Student: The target is a putative pre-16S rRNA nuclease from Candidatus Terrybacteria: MRILGLDYGERRVGVAFADTGAARVALPLLTLSNDAALLLKLRTLIRDRGIVRVVVGLPLTLRGEEGAMAEAARQFGKRLHDNIALPVDFVDERLTTKVARDAHNRDAGAAAAILETWLARSTQSG

The starting nanobody, numbered sequentially, is: EVQLVESGGGLVQAGGFLRLSCELRGSTFSNDLVAWFRQAPGKEREFVAGMSNLPFYAEFVKGRFTISRDNAKSTVYLQMSSLKPEDTAIYFCARFELILGTGGSEETEYWGRGTQVTVSS

The predicted pose of the binder on its target:
């Protein structure tokens, strides 16, 4: 199963990839600009890598409530699903593991942490 | 050094036809993503059509426009038909290099200067 993980932000979107048929490890891929071309770029990546599911981080407040960023992430997930007709899952970002950061790979690393969180849940549930 | 040059825009009556061309100069086409975007006065730039190996279209465009490419000529086309006044905009060609690597490499984008399409009632 080939899965794309997304860290959706106002200006940038981090992208990560996993192939559960090979290894259950999320790999950071790239960071995309959040502009008019975003959905087109994601459609292209999805086709080229044979993606069958997308996972989006959900930035909840400390109280577990959805603020403006969480609502934006959900709206983005709905647009993505409507455009690509793939399952889109959300992961509570409060549950993600801390990821070592560097200046030019931060968003893709966050996307990998989101995707690894989803993979751990899928393994537990079977 | 890499340059995208749009042509084929102009004034046309509603219901009319235009063919836009986008020539890539300073490089050759590959499996990179190419696309057309448009921007009407006072509006944000919006996606129209794109192609890597297969075409994609914005919902508002389906059935009226066709994107194609000629890799030998390094050219992308947008065949426009059944044009409406709402299609009046500057049309931009774009090329995206989605460079994938360890650690989250960034994308590279190239944009043309645009060609004006004006559809009169």
């Amino acid at each position: 199963m080939r899965i794309l993980g997304l860290d959706y932000g106002e200006r940038r979107v981090g992208v990560a990839f996993a192939d559960t048929g090979a290894a259950r490890v999320a790999l950071p891929l790239l960071t995309l600009s959040n502009d008019a071309a975003l959905l087109l770029k994601l459609r292209t990546l999805i086709r080229d890598r044979g993606i069958v599911r997308v996972v989006v981080g959900l930035p909840l407040t400390l109280r577990g409530e959805e603020g403006a960023m969480a609502e934006a992430a959900r709206q983005f997930g709905k647009r993505l699903h409507d455009n690509i007709a793939l399952p889109v899952d959300f992961v509570d970002e409060r549950l993600t593991t801390k990821v070592a950061r560097d200046a030019h790979n931060r968003d893709a690393g966050a996307a990998a942490a989101i995707l690894e969180t989803w993979l751990a849940r899928s393994t537990q549930s079977g | 050094e890499v340059q995208l040059v749009e042509s084929g825009g102009g004034l046309v009556q509603a219901g009319g036809f235009l063919r836009l061309s986008c020539e890539l100069r300073g490089s050759t086409f590959s499996n990179d993503l190419v696309a057309w975007f448009r921007q009407a006065p006072g509006k944000e730039r919006e996606f129209v059509a794109g192609m890597s190996n297969l075409p994609f279209y914005a919902e508002f465009v389906k059935g009226r426009f066709t994107i194609s490419r000629d890799n030998a000529k390094s050219t992308v086309y947008l065949q426009m038909s059944s044009l409406k006044p709402e299609d009046t905009a500057i049309y931009f060609c774009a090329r995206f290099e989605l460079i994938l690597g360890t650690g989250g490499s960034e994308e590279t984008e190239y944009w043309g200067r645009g060609t004006q399409v004006t559809v009169s009632s």

Tutor: All structures and binding effects here are computed predictions, not experimental measurements.

Student: Is S105L, in the binder's CDR3, predicted to weaken binding?

Tutor: Yes, it is. Leucine replaces a small polar side chain with a greasy one, but neither version docks reliably, so contacts cannot explain the loss.

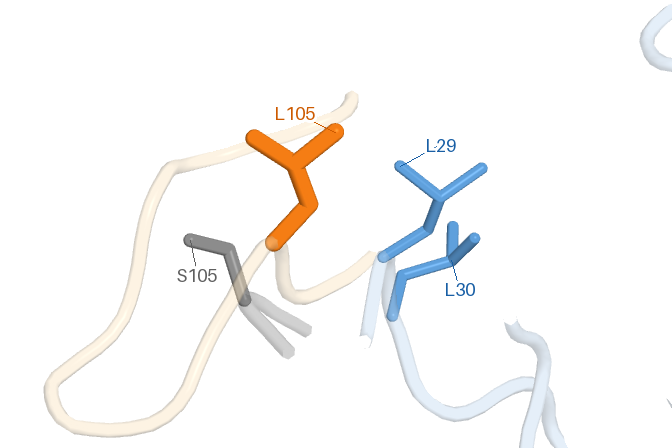
S105L near target Leu29 and Leu30, with the old side chain gray, the new one orange and target residues blue. Throughout, dashed lines are the polar contacts of just the one model drawn; only those that persist from model to model count as bonds in the text.

Student: Should L33W, in CDR1, be considered a gain-of-binding variant?

Tutor: No, it is predicted to lose binding. Tryptophan is much bulkier than leucine, though with the binder's placement uncertain, I cannot say that it clashes.

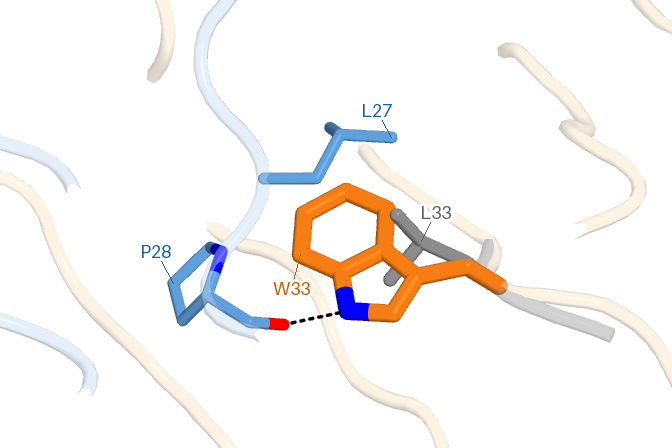
L33W near target Leu27 and Pro28, with the old binder laid onto the new pose.

Student: Choose one label for G103Y in CDR3: beneficial, detrimental, or neutral.

Tutor: Detrimental, by prediction. Replacing glycine restricts the loop's backbone, which might matter, but there is no dependable complex to check that against.

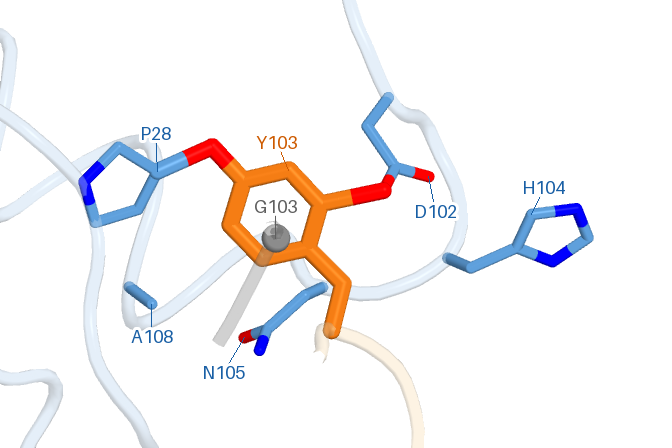
G103Y near target Pro28, Asp102, His104, Asn105 and Ala108.

Student: Does F96T, also in CDR3, weaken predicted binding?

Tutor: Yes. Threonine gives up a broad aromatic surface, though what that ring touches is still unresolved.

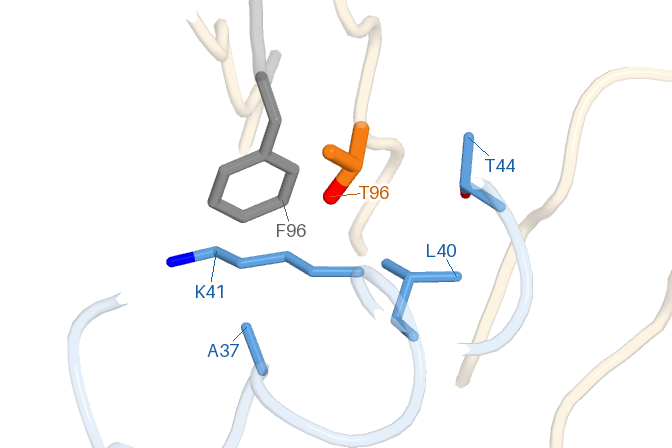
F96T near target Ala37, Leu40, Lys41 and Thr44.

Student: Would S105I count as a gain-of-binding variant?

Tutor: No, it loses binding in the model, again without a settled pose. Both isoleucine and leucine fare worse than serine, suggesting that a larger hydrophobic group is unwelcome here.

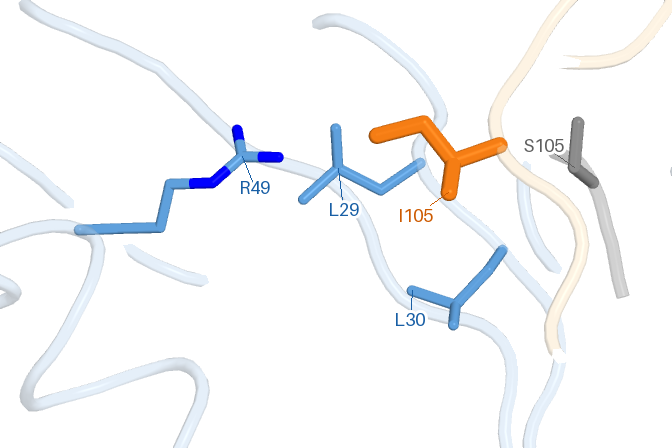
S105I near target Leu29, Leu30 and Arg49.

Student: Is Y57S, in CDR2, beneficial, detrimental, or neutral?

Tutor: Neutral, as computed. Removing the ring makes little difference, and the docking remains uncertain. The starting nanobody is still the parent sequence.

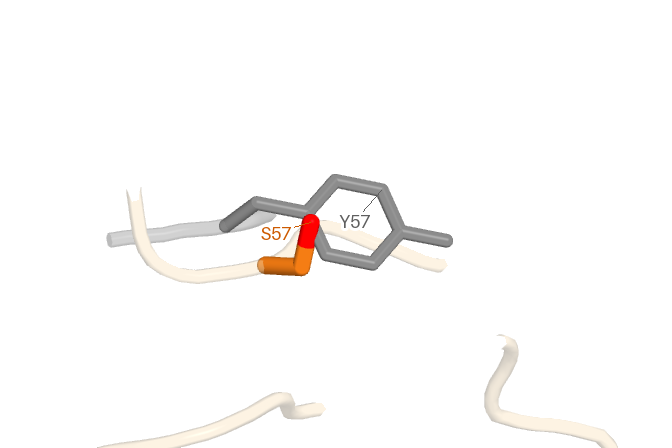
Y57S, with no target residue close enough to draw.

Student: Is F56W+F96K expected to weaken binding?

Tutor: Yes, it is. This candidate enlarges a CDR2 ring and swaps a CDR3 ring for a positive charge. With two mutations and no trustworthy pose, neither can be singled out.

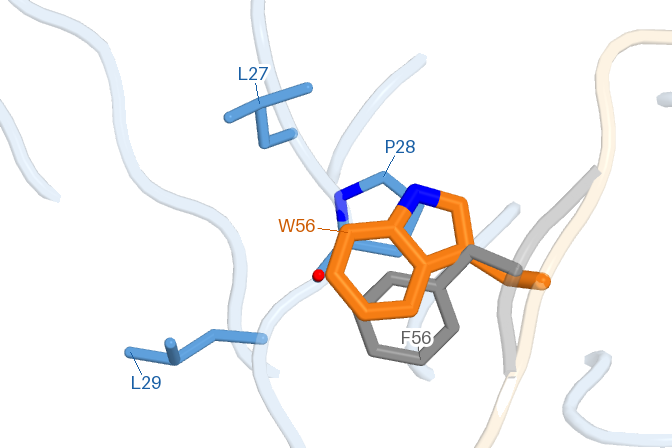
F56W near target Leu27, Pro28 and Leu29, with the old binder laid onto the new pose.

Student: Should F56M be considered a gain-of-binding variant?

Tutor: Yes, it is predicted to gain binding. A credible pose now emerges, with binder Met56 resting against Leu39 and Leu40 on a target helix. A flexible hydrophobic chain may fit these leucines better than a rigid ring. This candidate becomes the parent sequence.

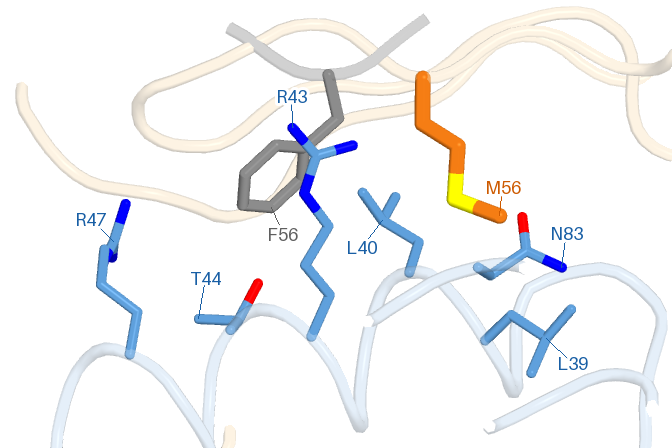
F56M near target Leu39, Leu40, Arg43, Thr44, Arg47 and Asn83.

Student: Which label fits G101N in CDR3: beneficial, detrimental, or neutral?

Tutor: Neutral, in the prediction. Binder Gly101 only grazes target Leu29, and asparagine merely adds a glancing contact with target Pro28. That seems too little to matter, and the parent sequence stays.

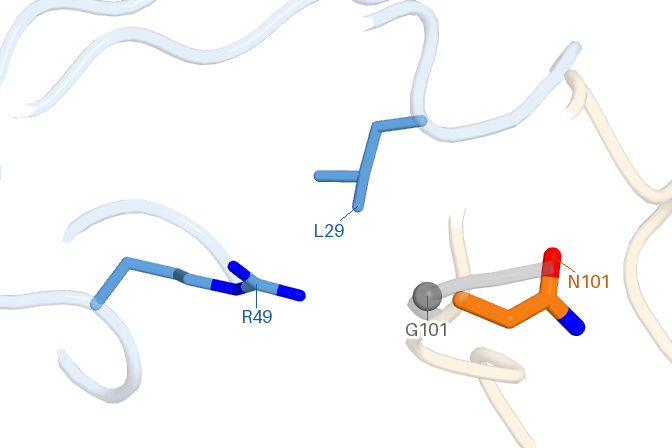
G101N near target Leu29 and Arg49.

Student: Does L100M, next door, weaken binding?

Tutor: No, predicted binding looks unaffected. Both side chains lie against target Leu30 and Leu45, so one hydrophobic residue apparently stands in for the other. A new hydrogen bond from the binder's Gly104 backbone to target Asn105 brings no clear benefit, and the mutation is not kept.

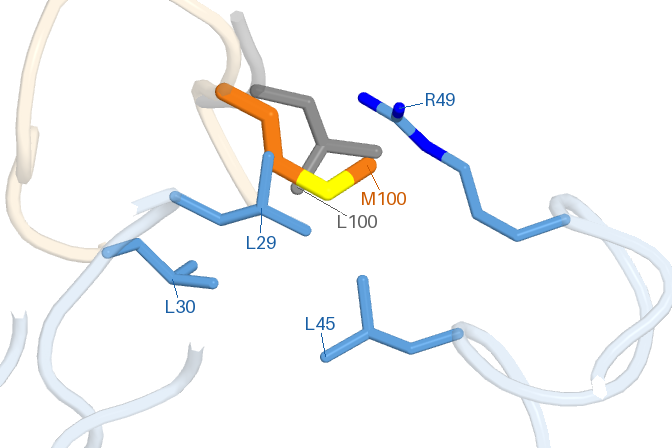
L100M near target Leu29, Leu30, Leu45 and Arg49.

Student: Is I99L, also in CDR3, a gain-of-binding variant?

Tutor: No, it is computed to be neutral. Either isomer only brushes target Leu29 and Leu30, so moving the side chain's branch probably changes little. Isoleucine stays.

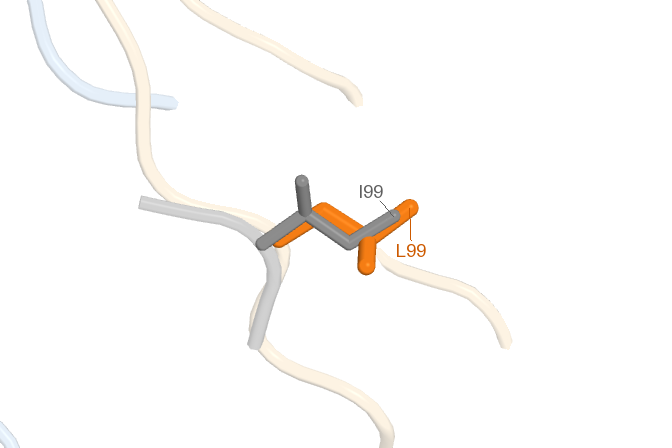
I99L, with no target residue close enough to draw.

Student: Choose one label for S52D+G101S: beneficial, detrimental, or neutral.

Tutor: Beneficial, by prediction. In CDR2, binder Ser52 has one hydrogen bond, to target Arg47. Asp52 instead forms salt bridges with target Arg43 and Arg47, hydrogen-bonds to Thr44, and nestles against Thr44 and Arg47. The binder's Leu54 backbone also gains a hydrogen bond to target Arg43.

Binder Ser101, like asparagine before it, just skims target Pro28 and Leu29. A negative charge between two arginines is the likelier explanation, but no candidate isolates it. Both mutations enter the parent sequence.

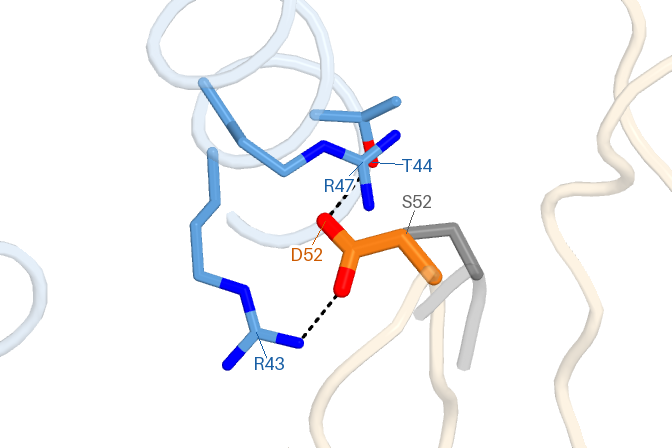
S52D near target Arg43, Thr44 and Arg47.

Student: Is S101W predicted to weaken binding?

Tutor: Yes, it is. Serine's light touch on target Pro28 and Leu29 gives way to a tryptophan with no lasting target contact. Binder Ser105 also loses its backbone hydrogen bond with target Leu29, and binder Leu33 comes away from target Thr44. The large ring may shift the loop, and the binder with it, where smaller residues are tolerated.

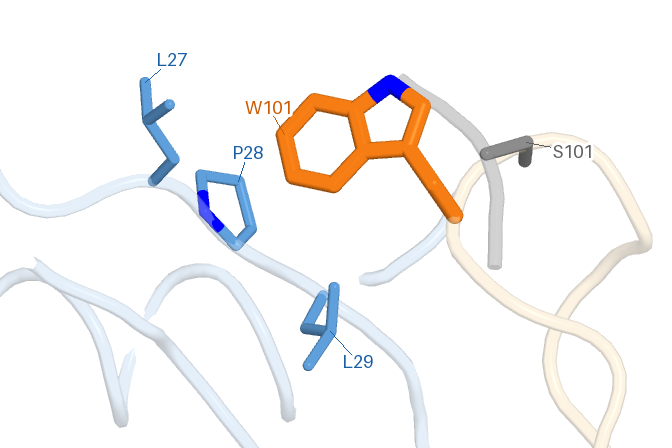
S101W near target Leu27, Pro28 and Leu29.

Student: Should L100P be considered a gain-of-binding variant?

Tutor: Yes, it gains binding in the model. Binder Leu100 contacts target Leu30 and Leu45, whereas proline sits against Leu29 and Leu30 on the target's strand. Binder Glu107 gains a backbone-to-backbone hydrogen bond with target Thr31, and framework Phe47 now meets target Ala37 and Leu40.

Since methionine changes little here, proline's advantage may lie in holding CDR3 in a shape that suits the strand. It joins the parent sequence.

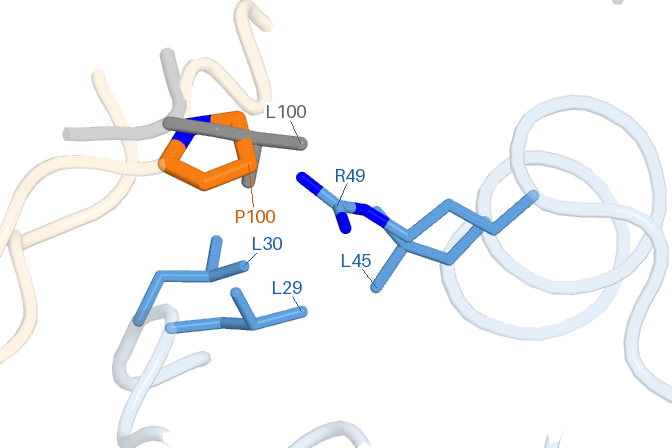
L100P near target Leu29, Leu30, Leu45 and Arg49.

Student: Is S101Y+G104L beneficial, detrimental, or neutral?

Tutor: Detrimental, as predicted. Binder Tyr101 keeps the backbone hydrogen bond that Ser101 now makes with target Leu29. Binder Gly104 lightly touches target Pro28, Leu29, Leu30, Asn105 and Ala108, while leucine leans on target His104 instead. Meanwhile, binder Leu98 and Pro100 lose their packing against target Leu30, and binder Phe47 loses target Ala37.

Added bulk may push the loop out of place, though either mutation could be responsible. Neither is kept.

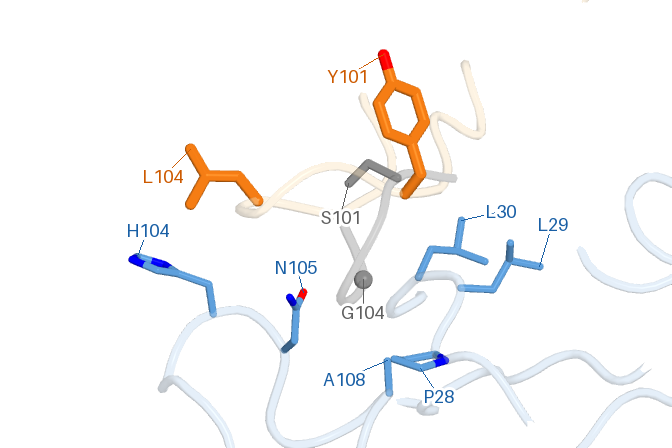
S101Y+G104L near target Pro28, Leu29, Leu30, His104, Asn105 and Ala108.

Student: Which candidate is best overall?

Tutor: The one carrying S52D+F56M+L100P+G101S. It is predicted to bind far better than the starting nanobody, with moderate confidence in the modelled interface.

Its sequence is: EVQLVESGGGLVQAGGFLRLSCELRGSTFSNDLVAWFRQAPGKEREFVAGMDNLPMYAEFVKGRFTISRDNAKSTVYLQMSSLKPEDTAIYFCARFELIPSTGGSEETEYWGRGTQVTVSS

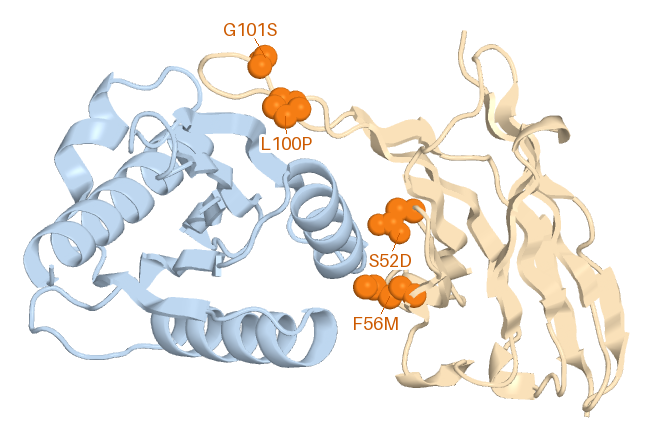
The whole final complex, with the target pale blue, the binder pale orange and side chains that differ from the start as orange spheres.

Student: What does this target want from a binder?

Tutor: The predictions favor gripping a helix and its neighboring strand together. On the helix, target Arg43 and Arg47 suit an acidic side chain at binder position 52, supported by hydrogen bonds from Asn53 and the backbones of Leu54 and Pro55. The helix also takes hydrophobic cover: flexible Met56 against target Leu39 and Leu40, with binder Leu33, Phe37, Phe47 and Phe96 spread over target Ala36, Ala37, Leu40 and Lys41.

Along the strand, they favor a close-lying CDR3. Binder Leu98 and Pro100 cover target Leu30, while Ser101, Ser105 and Glu107 pair their backbones with target Leu29 and Thr31. Binder Glu106 and Glu107 form salt bridges with target Arg12 and Lys41, respectively, although Glu107 and Glu109 sit near the like charge of target Asp35.

They favor keeping binder positions 101 and 105 small and polar, retaining the glycines at 103 and 104, and preserving the ring at 96. Avoid tryptophan at 33 and bulky additions from 101 to 105, where every candidate introducing a large hydrophobic side chain is predicted to bind worse.